The target is a type II toxin-antitoxin system RelE/ParE family toxin from Pseudomonadota, or possibly one domain of it: MKVEFHPDALAEYEDAAHYYAECQPGLEVRFIAAVEHTLQQISDAPESWRILEEDVHWHLTRVFHYAALYTIEKDYVLIIAVMH

The starting design was a 94-residue minibinder: ELEEVIELALADSDISLEEAEEVMRDFVRSLKRLMSRLPPDDPDDIEAVFDLLRDFYREVKEKYGKEVAKALLRAAVRIWSPLRRRRERRAAEQ

Co-folded model of the target and the binder:
């Protein structure tokens, strides 16, 4: 299923990546990989992960412990937050 | 700052700006209370914040409907991120 980002969620994701790059070179690469893996899992099976309420779901990254909050729309998944 | 976040979240909503501001102020109050109880570098922050967001979403949905609840949930997350970073910076400066 197609995955889209709310502009605010994309900005938060980018801000988090910049934060990790400032902490240690290369750490942002690991963070991005963790998030992309989680997004792939959501794309593959959007209804399989934790329900916040009704059509709003969340799924944690394997490492870094970020949550991708998302809504399941008719033809796509909208990522509404990438939050720590 | 808060008003700008609310206005962006409510561009498509029917709720009045005054009502939304009051709801968001109550959320911020609850969030700050939660943050004061948590260690600055606690990896369990996300679960505690998630519980707060769930309660917030349910309450807003009950009162104002699902579309308003989704919009204010996005606003709540936007408020959380800068507060978390500020807390982490203060901890690092100690």

The binder laid helices 3 and 4 across a hydrophobic patch formed by target L52, V56, W58, L60, I80, A81 and M83. Around it, binder lysines and arginines paired with acidic target D8, E53, E54 and D55. All structures and outcomes here are computed predictions, untested by experiment.

## Mutant 1: R85Y

Binder R85, in helix 4, had no stable target contact. With tyrosine there, the design ranked lower and could not be placed reliably on the target. The contacts offered no explanation, and the starting sequence remained the working design.

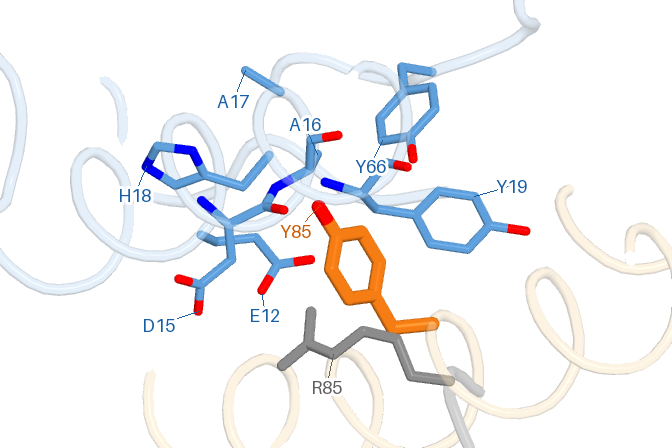
R85Y overlaid on the earlier pose near target Y19 and Y66, with the old side chain gray, the new one orange and target residues blue. The close-ups each come from a single predicted structure, whose polar contacts are dashed; the text counts only contacts that most of the models share.

## Mutant 2: F50Q+R58M+R78M

In helix 3, binder F50 rested against target L52 and W58, and R58 paired with target E53. R78, in helix 4, paired with target D8. This mutant was predicted to bind more weakly and was dropped. Its pose was uncertain, but losing either the hydrophobic ring or the charges could have hurt.

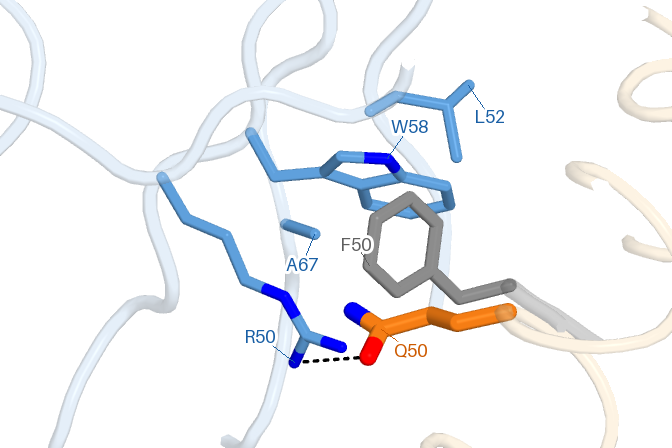
F50Q beside target L52 and W58.

## Mutant 3: K61Y+R78H

Both replaced residues formed salt bridges: K61, in helix 3, with target E53 and E54, and R78 with target D8. The pair was predicted to be deleterious and was discarded. No reliable pose emerged, though less positive charge plausibly suited these acids less well.

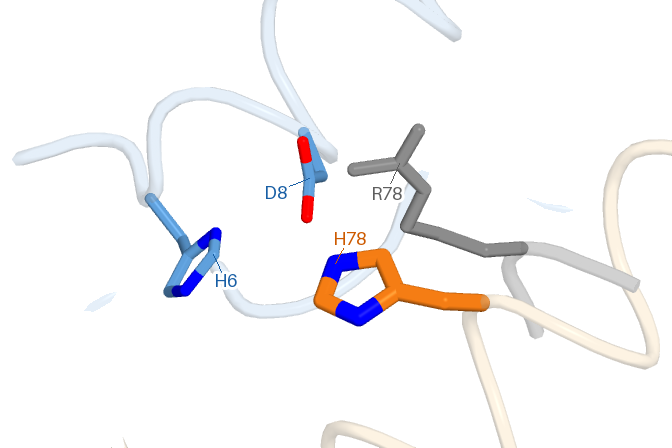
R78H near target H6 and D8.

## Mutant 4: R74M+R84Y+R87I

Along helix 4, R74 touched target H6 and I80, hydrogen bonding to the histidine. Binder R84 touched target H84, and R87 had no steady partner. The changes were predicted to be neutral and were not kept. M74 and Y84 preserved the packing, suggesting that the hydrogen bond was dispensable.

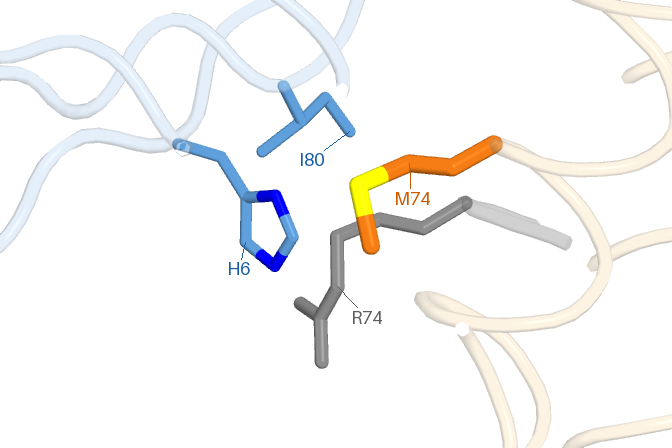
R74M beside target H6 and I80.

## Mutant 5: R78T

Here binder R78, the partner of target D8, was replaced alone. The mutant ranked about the same, leaving the working design unchanged. That salt bridge may have been expendable at this stage, although an uncertain pose limits the inference.

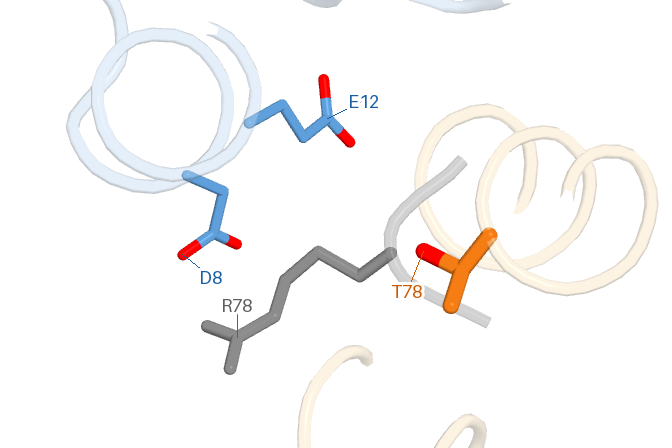
R78T near target D8 and E12.

## Mutant 6: D45R+F50M

In helix 3, D45 made no lasting contact, while F50 lay against target L52 and W58. The mutant was predicted to bind more tightly and became the working design. M50 kept those neighbors and reached target M83, while R45 grazed target H84. Flexible methionine may have fitted the patch better, but neither change was tried alone.

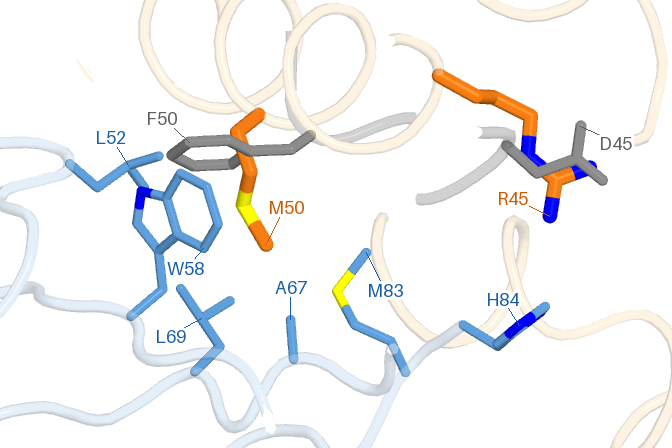
D45R+F50M with target L52, W58, M83 and H84.

## Mutant 7: E47Y

Binder E47, in helix 3, formed a salt bridge with target R50 and touched target W58. Tyrosine was predicted to be beneficial and was carried forward. Y47 gave up the bridge but stayed against the tryptophan, probably a better match for an aromatic ring. Elsewhere, binder K66 paired with target E54, and binder L73 met target L52.

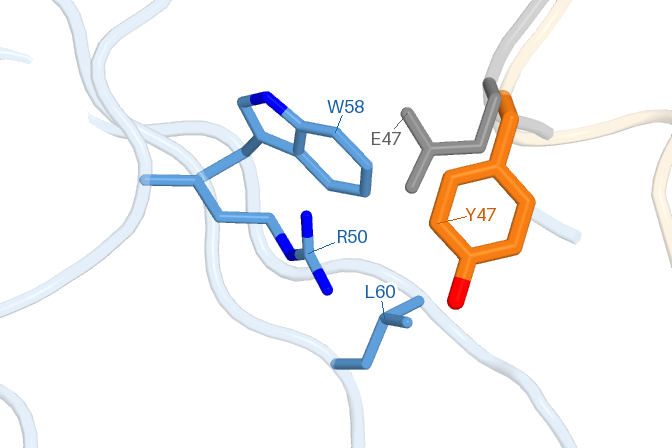
E47Y among target R50, W58 and L60.

## Mutant 8: L8R+R84Y

L8, in helix 1, had no regular target partner, and binder R84 now only brushed target E12. The pair ranked higher and was kept. R8 formed a salt bridge with target D8, while Y84 made no steady contact. Binder R78 gained a bridge to target E12 and a hydrogen bond to the backbone of target I80. This polar network may explain the gain, though the changes were not separated.

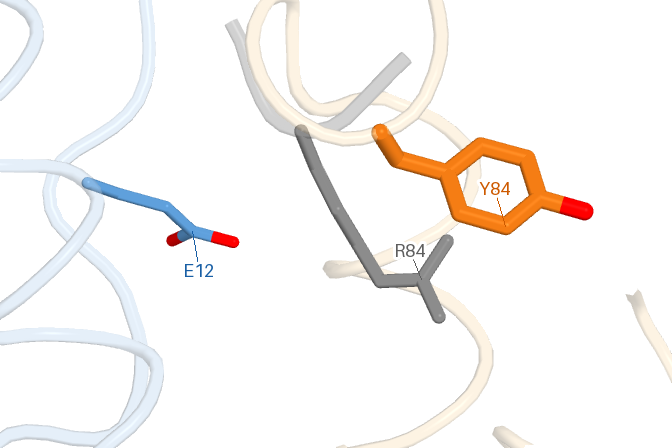
R84Y near target E12.

## Mutant 9: M50L+R78N

Binder M50 touched target L52, W58 and M83, while R78 engaged target D8, E12 and I80. Replacing both was predicted to be strongly deleterious, so the working design stood. L50 lay against target W58, A67 and L69, and the shorter N78 scarcely reached the acids. Altered packing, the lost polar network or both could be responsible.

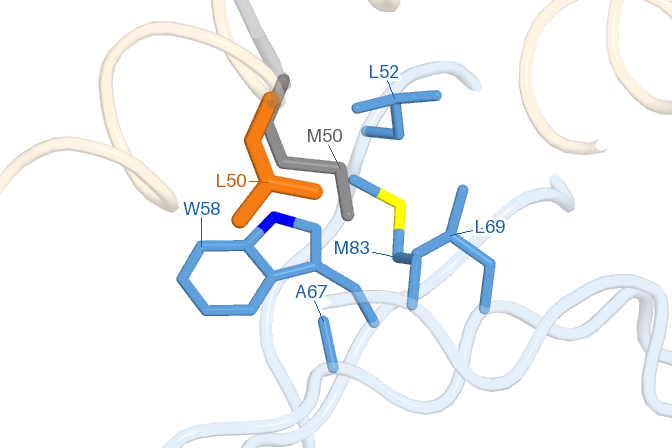
M50L among target L52, W58, A67, L69 and M83.

## Mutant 10: Y57Q

Binder Y57, in helix 3, leaned on target E53 and V56. Glutamine ranked far lower and was rejected. Q57 touched only target E53, and other contacts disappeared, including the bridge from binder R78 to target E12. A bulky ring here probably helped seat the wider interface.

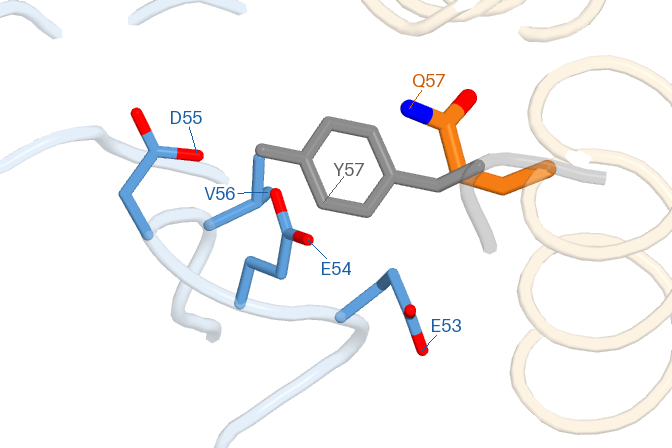
Y57Q beside target E53 and V56.

## Mutant 11: K66Y

Binder K66, in helix 4, formed salt bridges with target E54 and D55. The mutant was predicted to bind more weakly, so lysine stayed. Tyrosine still touched these acids and hydrogen bonded to target E54, but a neutral ring apparently could not replace the charge. Contacts also shifted elsewhere.

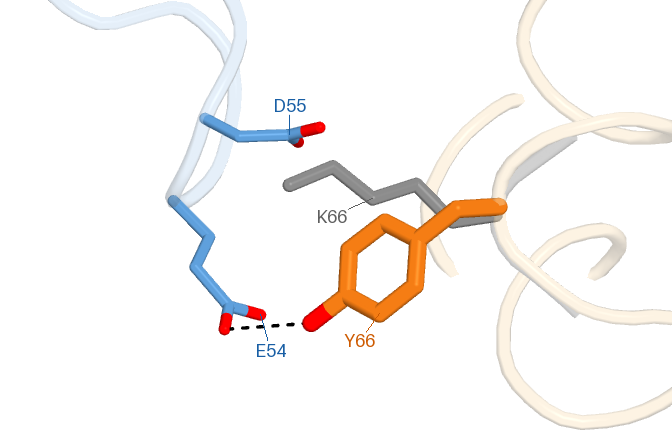
K66Y near target E54 and D55, with the old binder overlaid on the new pose.

## Mutant 12: R8H+Y47A

Binder R8 paired with target D8, and Y47 rested on target W58. This combination ranked far lower and was dropped. H8 offered a hydrogen bond in place of the salt bridge, A47 lost touch with the target, and binder R78 lost its polar network. Reduced charge and the missing ring were both plausible causes.

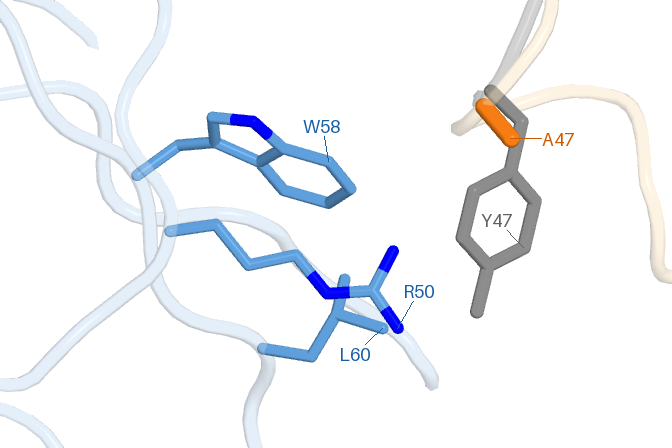
Y47A near target R50, W58 and L60.

## Mutant 13: L38I+Y57F+E67R

Binder L38, in a loop, and E67, in helix 4, lacked stable target contacts, whereas Y57 touched target E53 and V56. The set was predicted to be deleterious and was not adopted. F57 kept that packing, and I38 and R67 found no partners. Binder K66 lost its bridge to target D55, and binder L73 and R74 left target I80. These indirect losses may have mattered, but their source was unclear.

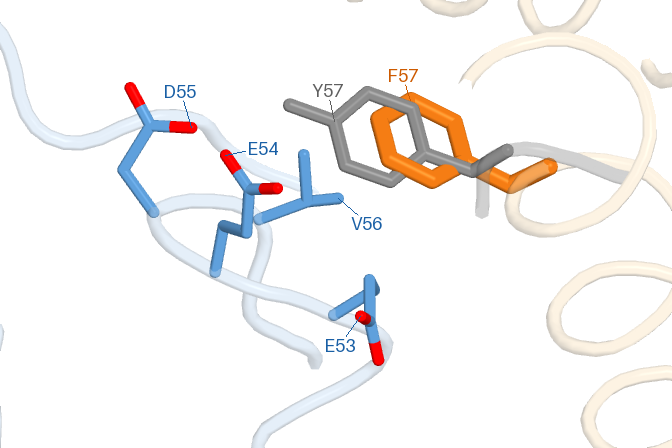
Y57F beside target E53 and V56.

## Mutant 14: K70L+R74M+S81N

In helix 4, K70 bridged to target D55 and E73, R74 touched target H6 and I80, and S81 hydrogen bonded to target E12. The mutant ranked higher and became the working design. L70 made only glancing contacts, and M74 retained the packing. N81 kept serine's bond and added hydrogen bonds to the backbone of target V82 and H84. Its longer amide may have helped, although no mutant isolated it.

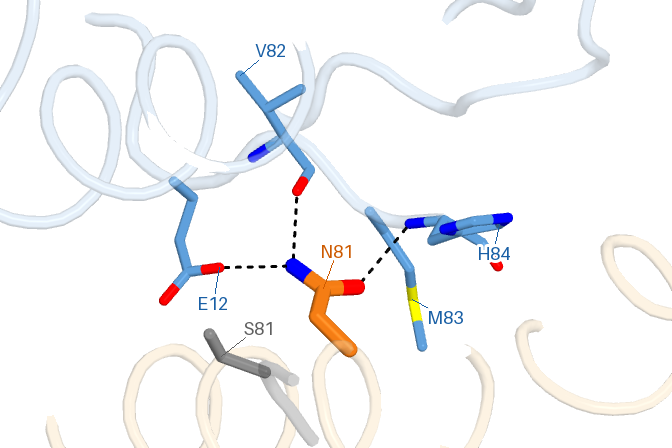
S81N with target E12, V82 and H84.

## Mutant 15: V5R+Y57F+W80Y

V5, in helix 1, had no steady contact, and binder Y57 touched target E53, D55 and V56. W80, in helix 4, lay on target M83 and hydrogen bonded to the backbone of target H84. Together the changes were predicted to be beneficial, and all were kept.

R5 paired with target E73, and nearby binder L2 and E3 joined the interface. Y80 kept tryptophan's contacts and added packing against target H84, while F57 touched only target E53. Closer engagement of helix 1 may have helped. Since Y57F also appeared in a lower-ranking mutant, its own effect remained unresolved.

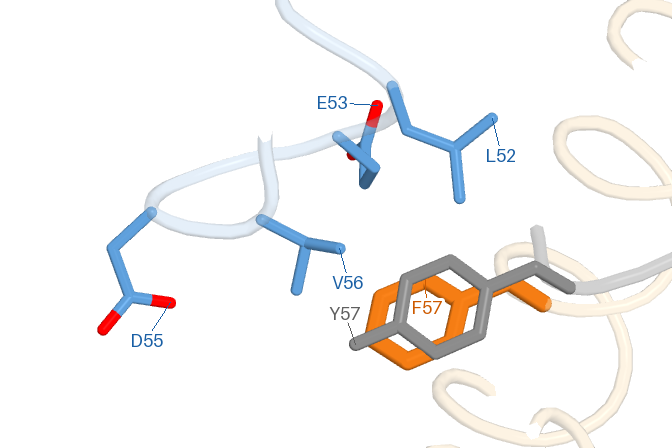
Y57F among target L52, E53, D55 and V56.

## Mutant 16: K66Y+V77A+R78Y

In helix 4, K66 paired with target D55, V77 sat against target A81 and M83, and R78 paired with target D8. The mutant was predicted to bind much more weakly and was discarded. It had no dependable pose. K66Y had already ranked lower alone, and shrinking the valine while removing another charge may have compounded the cost.

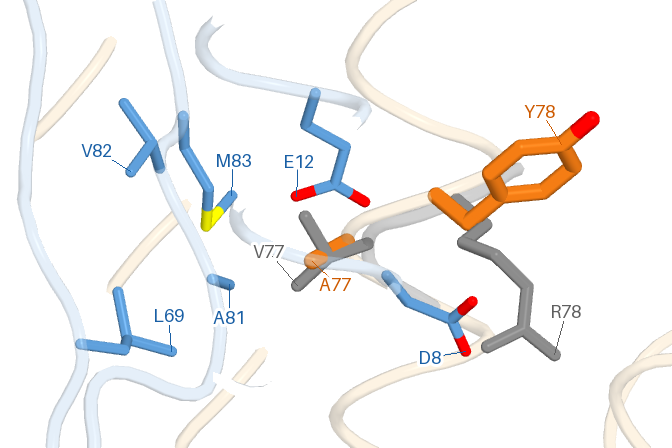
V77A+R78Y near target D8, E12, A81 and M83.

## The final design

Mutant 15 was the best overall, ranking far higher than the start with a confidently predicted interface. It carried V5R+L8R+D45R+E47Y+F50M+Y57F+K70L+R74M+W80Y+S81N+R84Y.

Its sequence was: ELEERIERALADSDISLEEAEEVMRDFVRSLKRLMSRLPPDDPDRIYAVMDLLRDFFREVKEKYGKEVALALLMAAVRIYNPLYRRRERRAAEQ

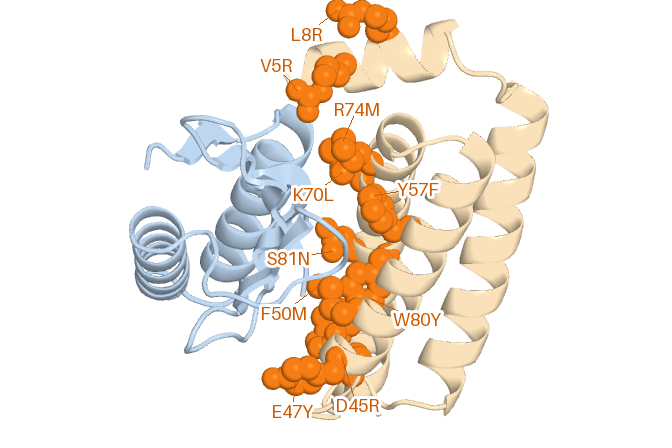
The final complex, with the target pale blue, the binder pale orange and side chains that differ from the start as orange spheres.

## What this target wants

The predictions favor a well-filled hydrophobic center. That means a ring at binder position 47 against target W58, methionine at 50 reaching target M83, and an aromatic residue at 57. Binder M74 and V77 extend this surface across target I80, A81 and M83.

Around the center, they favor positive charges facing acids: binder R5 with target E73, binder R58 and K61 with target E53, and binder K66 with target D55. Binder R78 faces target D8, though threonine was tolerated there early on. Not every salt bridge needs keeping, since those at binder 47 and 70 were lost in higher-ranking designs. Binder Y80 and N81 supply hydrogen bonds to the backbone at the target's C-terminus.

The clearest things to avoid, each predicted to be deleterious alone, are glutamine at binder 57 and tyrosine at 66 or 85. Alanine at 47 or 77 and glutamine or leucine at 50 also look unfavorable, though they were tried only alongside other changes.